Minibinder design against segregation and condensation protein B from Lactobacillaceae

Target sequence: MNSNLARIEALIYVTGETGISIDQIQKQLNLSLEEVTTLLKQLTFKYQSDDESGLQVINFDQRYQITTKPELNPDLKRLYSDDNHRILTQASLEGLTIIAYNQPITRVEVDDIRGVNSSAIIQKLFKQGLITTAGKSNVAGNPRLYKTTDLFLNLFGLNSLDDLPPMDLDNDLKGE

Starting binder: SRKERRIKLLFLMLRLLSKALKGNGFTSQAERIFREQIVELIRSIVKEAPPKVRGDEEFARELAEIIREIREAMNQ

In silico complex, binder last:
Amino acid sequence: MNSNLARIEALIYVTGETGISIDQIQKQLNLSLEEVTTLLKQLTFKYQSDDESGLQVINFDQRYQITTKPELNPDLKRLYSDDNHRILTQASLEGLTIIAYNQPITRVEVDDIRGVNSSAIIQKLFKQGLITTAGKSNVAGNPRLYKTTDLFLNLFGLNSLDDLPPMDLDNDLKGE
Amino acid sequence: SRKERRIKLLFLMLRLLSKALKGNGFTSQAERIFREQIVELIRSIVKEAPPKVRGDEEFARELAEIIREIREAMNQ
Repeated sequence: MNSNLARIEALIYVTGETGISIDQIQKQLNLSLEEVTTLLKQLTFKYQSDDESGLQVINFDQRYQITTKPELNPDLKRLYSDDNHRILTQASLEGLTIIAYNQPITRVEVDDIRGVNSSAIIQKLFKQGLITTAGKSNVAGNPRLYKTTDLFLNLFGLNSLDDLPPMDLDNDLKGE
Repeated sequence: SRKERRIKLLFLMLRLLSKALKGNGFTSQAERIFREQIVELIRSIVKEAPPKVRGDEEFARELAEIIREIREAMNQ
């Protein structure tokens, strides 16, 4: 009989890119919130600490997914170079640019600048390892904040965020 | 305005990609991807600029300057 850790792993795996919430795991496996939360932390650490695994567990928008580790993106890029799997679409580049110049920033703030929902492109950037969380905002609801990563710097040939091209002197992207 | 902010965002994206092209450490495949995005961004800037902005001398000058910078980066 497989452990509860293995049962959770299987559920995360079969749900694919949709991901699975803690509530769904609780219902499917008849486990308590505390049990599922503890096991998700264990599973995440197991993948994170195993440099012989190419996979990781991520948590985006309260849904857990198994995906490839971001440091393997160069190895995988030939598989994802067609239009449907481009490293950067124009939409994701928009989101990435906004985050790079306004970090730490929430998804709602990115939406405000873009004028459209950014959930899918932020998820894509997160899965690609180009952005990560930067804690929570102090505003109502405590939404997550996002920032760029070292992988972002490497992709764009930057030594630090100070190397970003300067904004126009009189502008920012938030419309203040 | 929202439209002015949108155009400024597109120019900023184009400058970021230009910086990436001038940098080093790219694989030839990553460089090709960046070149494709540059072409699409220039097209988007021209298409999305409002008619009165497209006739503006400052808009035309800024676009020409950025295109020149990109051509110089690509000739490296």

All structures and binding outcomes here are computed predictions, with no experimental measurement behind them.

Round 1. L12I, A20Y and L41V, placed in the starting template, shifted predicted binding very unfavorably. In the binder's first helix, L12 had packed against target T97, Y101 and M167, and A20 against target F156. L41, in the second helix, had met target Q90. The variant gave no reliable pose. Branching near the backbone or tyrosine's bulk may have spoiled the fit, but the effects could not be separated.

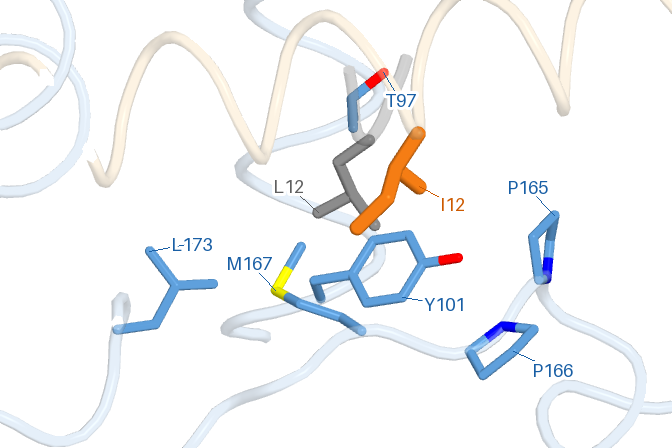
L12I near target T97, Y101 and M167, with the old side chain gray, the new one orange and target residues blue. Only one of the repeated predictions is pictured each time, with dashes for its possible hydrogen bonds; the text goes by what most predictions agree on, which may be fewer bonds.

Round 2. Benchmarked against the template, the R6K, L9A, R15K variant ranked far lower for predicted binding. In the first helix, R6 had formed a salt bridge with target E94, L9 had lain against target T97, I98 and L173, and R15 against target P165. No pose could be assigned with confidence. The lysines conserved charge, so the loss of leucine's hydrophobic surface was a plausible, unproven cause.

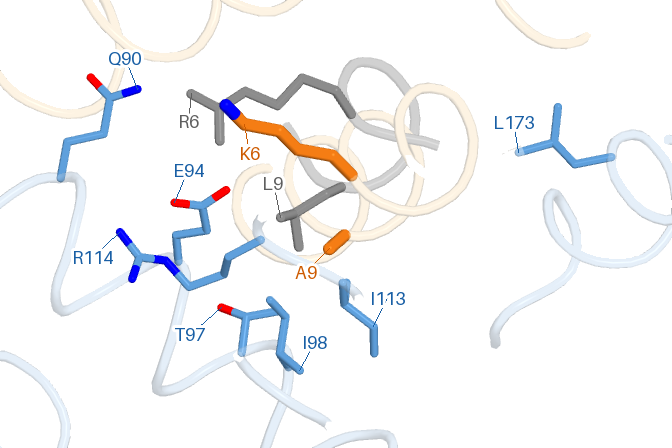
L9A and R6K near target E94, T97, I98 and L173.

Round 3. In the M13D, E36R variant, modelled recognition of the target was much poorer. First-helix M13 had covered target L93, E94 and T97, and second-helix E36 had paired with target R86. The variant's placement was uncertain. Either replacement could have introduced repulsion, aspartate beside target E94 or arginine beside target R86.

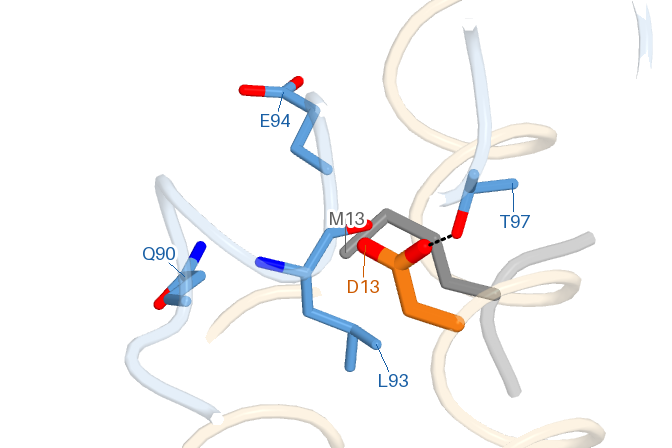
M13D near target L93, E94 and T97.

Round 4. L16I with L41E greatly reduced predicted binding and left no dependable pose. Binder L16 had rested on target F156, and binder L41 on target Q90. Isoleucine's different shape or glutamate's charge could have disturbed this packing. The template remained the starting design.

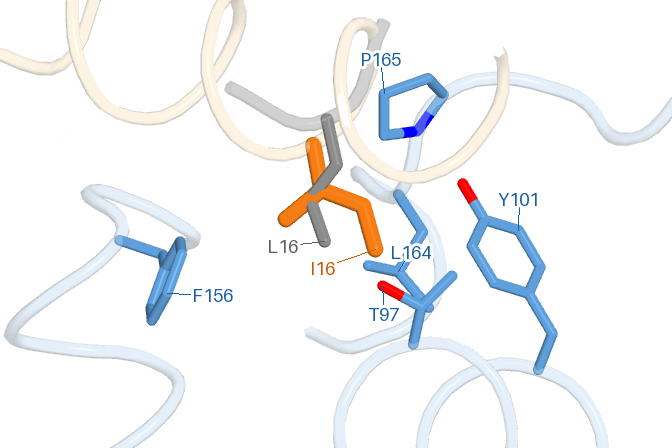
L16I near target T97, Y101 and F156.

Round 5. A20L and R32D shifted predicted binding favorably. Binder L20 reached target L155 as well as F156, suggesting that leucine filled this hydrophobic patch better than alanine. Second-helix position 32 had no stable target contact before or after. As the pose moved, binder L16 gained target T97 and Y101, and binder N24 hydrogen-bonded to the target L155 backbone. Binder L12, T27 and F34 lost contact with target T97, K77 and L155, respectively. Neither replacement was tested alone, and both entered the template.

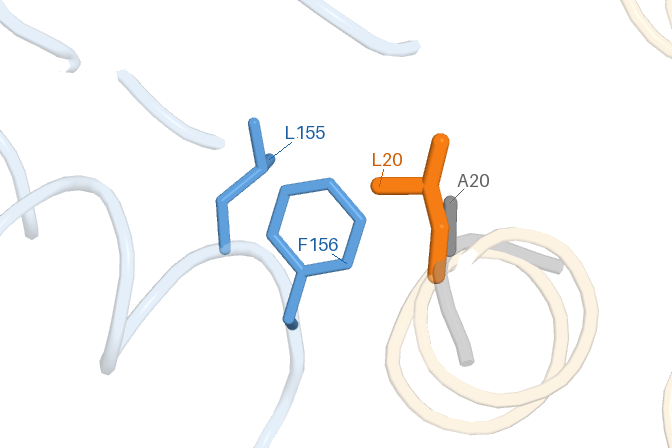
A20L near target L155 and F156, with the old binder laid onto the new pose.

Round 6. Against the new template, F26G ranked far lower for predicted binding. Neither residue at this binder loop position held a contact with the target, so the interface did not explain the result. Phenylalanine may have supported the binder's own fold, which flexible glycine could loosen.

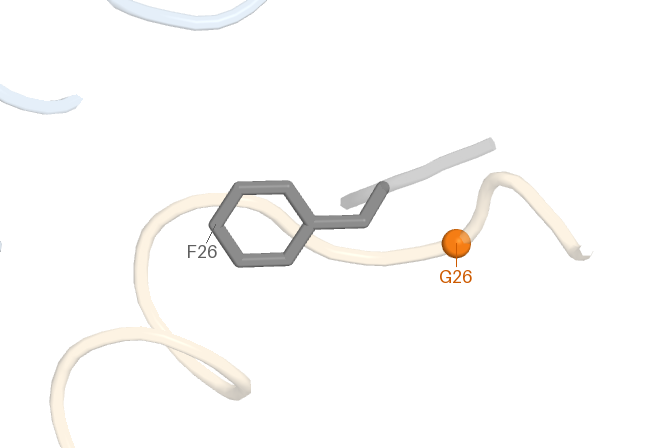
F26G, with the old binder laid onto the new pose and no target residue close enough to draw.

Round 7. With K19Q and F26M, predicted recognition was much poorer. First-helix K19 had packed against target F156 and P165, whereas glutamine kept only P165. Binder M26, like F26, made no lasting target contact. Lysine's longer chain or the loop's aromatic ring may have mattered. Both replacements were discarded.

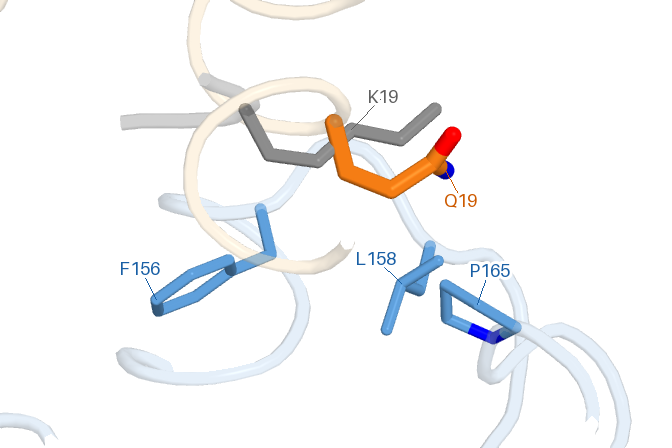
K19Q near target F156, L158 and P165.

Round 8. L16I, L20F and F26Y together sharply reduced predicted binding. Binder L16 had contacted target T97, Y101, F156 and P165, and binder L20 target L155 and F156, while F26 had no regular partner on the target. The variant could not be placed reliably. Stiffer side chains may have fitted the leucines' patch poorly, although the loop change could also have contributed.

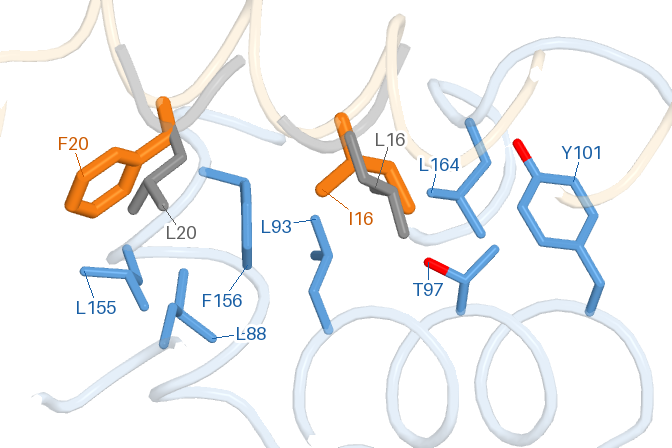
L16I and L20F near target T97, Y101, L155 and F156.

Round 9. L9M and N24I moved predicted binding strongly in the unfavorable direction. Binder M9 kept target T97 and I98 but lost E94 and L173. In the binder loop, isoleucine could not reproduce N24's hydrogen bond to the target L155 backbone and only grazed target K77. The pose shifted, and binder I33 and F34 both left target I87. Either replacement could have started this rearrangement.

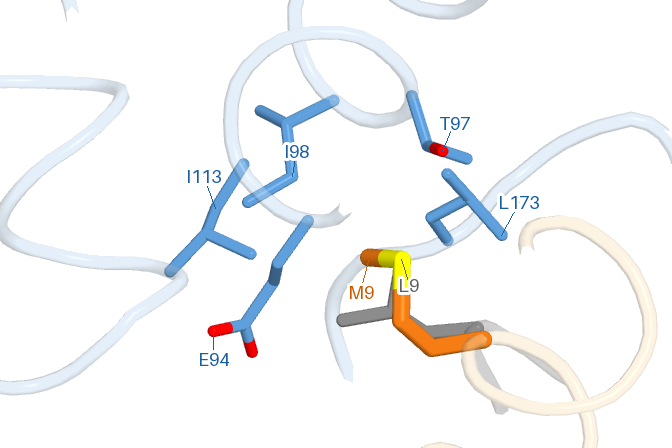
L9M near target E94, T97, I98 and L173.

Round 10. Compared with the template, Q29V ranked far lower for predicted binding. Second-helix Q29 had no persistent target contact in this template, and valine merely brushed target K77 in a shifted pose. These sparse contacts did not account for so large a drop.

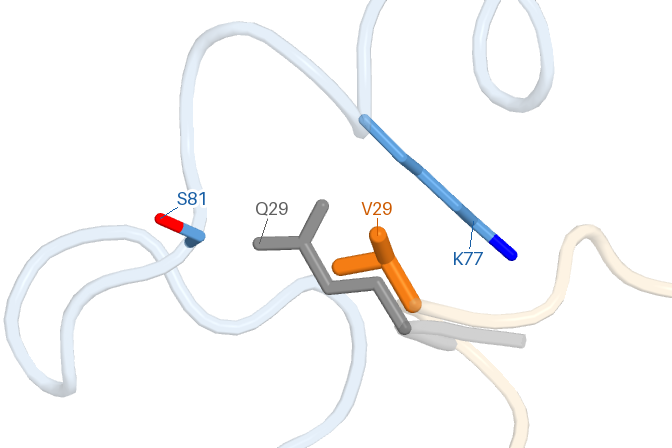
Q29V near target K77 and S81, with the old binder laid onto the new pose.

Round 11. In the L10Y, G23Q, Q29V variant, predicted recognition was better. First-helix position 10 stayed without a stable target contact, but binder Q23 reached target F156 and G157, which glycine had not. The pose moved, and binder V29 now nestled among target N73, L76, K77 and Y80, with a backbone hydrogen bond to N73. Binder S28 gained packing on target P70 and hydrogen bonds to N73, while binder L16 lost target Y101. Since Q29V alone had fared badly, one or both companion replacements apparently enabled a pose that suited valine. All three were carried forward.

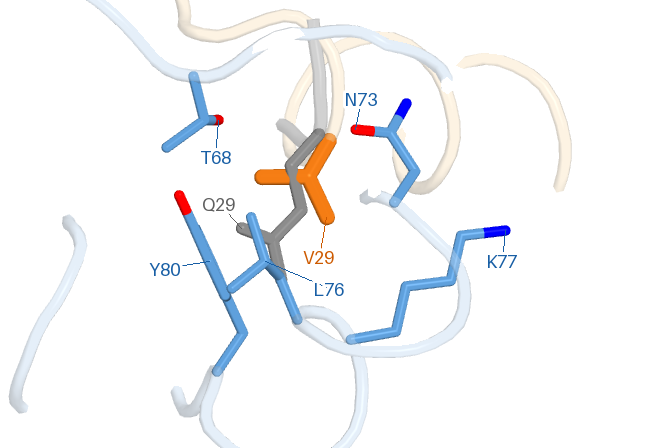
Q29V near target N73, L76, K77 and Y80, with the old binder laid onto the new pose.

Round 12. F34Y improved predicted binding. Second-helix F34 had only skimmed target L88, whereas tyrosine packed against target I87 and L88 and hydrogen-bonded to the L88 backbone. Its hydroxyl probably anchored the ring on this loop. Binder Q23 also gained a hydrogen bond to the target N154 backbone and binder Q37 packed against target Q90, although binder A30 lost target I87. Y34 joined the template.

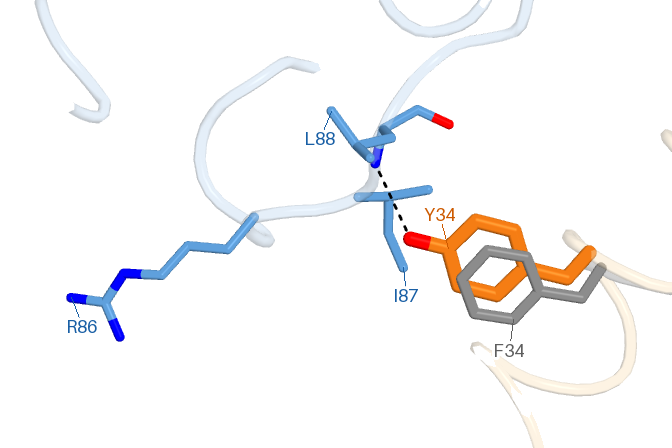
F34Y near target R86, I87 and L88.

Round 13. E58N left predicted binding about where it was. E58, in the binder's fourth helix, had no sustained target contact, and asparagine made only glancing contact with target D172. The position seemed too peripheral for its charge to matter much, and the template kept E58.

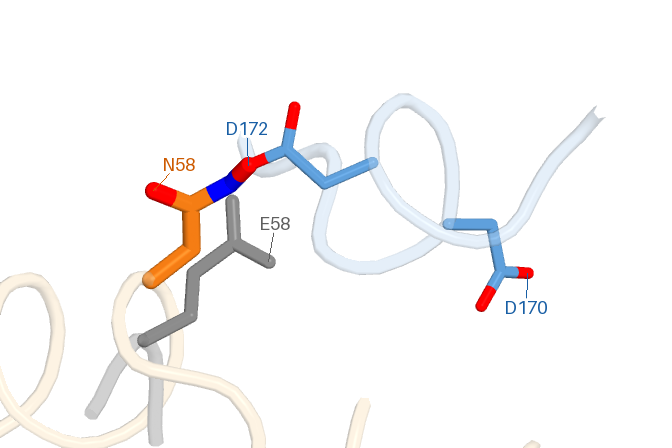
E58N near target D170 and D172.

Round 14. Benchmarked against the template, the L16I, T27V, V29M variant ranked far lower for predicted binding. Binder I16 kept target T97 and F156 and traded P165 for Y101. Binder V27 lost threonine's faint contacts with target T67 and Y80, and binder M29 retained none of valine's contacts. In the shifted pose, binder S28 lost target P70 and its backbone hydrogen bond to N73, and binder Q23 lost its bond to target N154. Methionine may have been too long for valine's niche, but it was not tested alone.

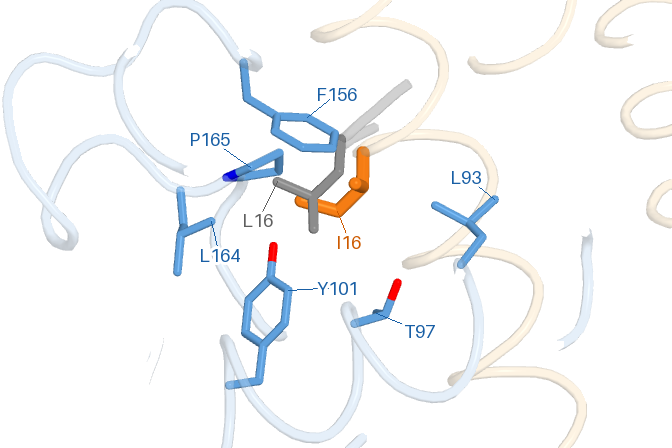
L16I near target T97, Y101, F156 and P165.

Round 15. With E4Q and Y34F, predicted recognition was poorer. First-helix E4 had touched target L173, a contact glutamine did not hold. Binder F34 lost the hydrogen bond and most of tyrosine's packing, while the contacts of binder Q23 with target N154 and binder Q37 with target Q90 lapsed. This largely reversed round 12, implicating the hydroxyl, though E4Q may have contributed.

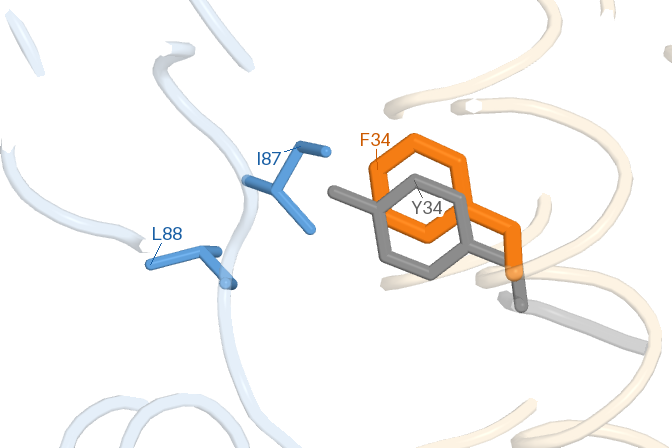
Y34F near target I87 and L88.

The best design was the round 12 template, carrying L10Y, A20L, G23Q, Q29V, R32D and F34Y. Its predicted binding was far better than the start's, with a confidently modelled interface.

Final binder: SRKERRIKLYFLMLRLLSKLLKQNGFTSVAEDIYREQIVELIRSIVKEAPPKVRGDEEFARELAEIIREIREAMNQ

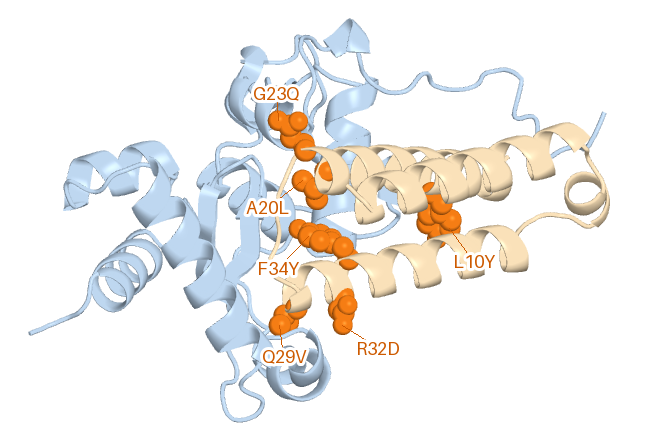
The final complex, with the target pale blue, the binder pale orange and side chains differing from the start as orange spheres.

The predictions favored a hydrophobic first-helix face, with binder L9, L12, M13, L16, L17 and L20 covering target L93, T97, I98, Y101, L155 and F156. At its end, binder Q23 and N24 supplied polar side chains for the target backbone at N154 and L155. On the second helix, the best-supported choice was tyrosine at 34, offering a ring and a hydroxyl to target I87 and L88. Binder S28 and D32 hydrogen-bonded to target N73, and binder E36 paired with target K77. Compact V29 suited the patch around target L76 and Y80, but was favored only alongside Y10 and Q23.

The predictions argued against glycine in place of binder F26, even though that position lay off the interface. They also disfavored variants that shortened L9, put isoleucine at 16, introduced acids at 13 or 41, or placed aromatic rings at 20, although each of those replacements was tested only in combination with others.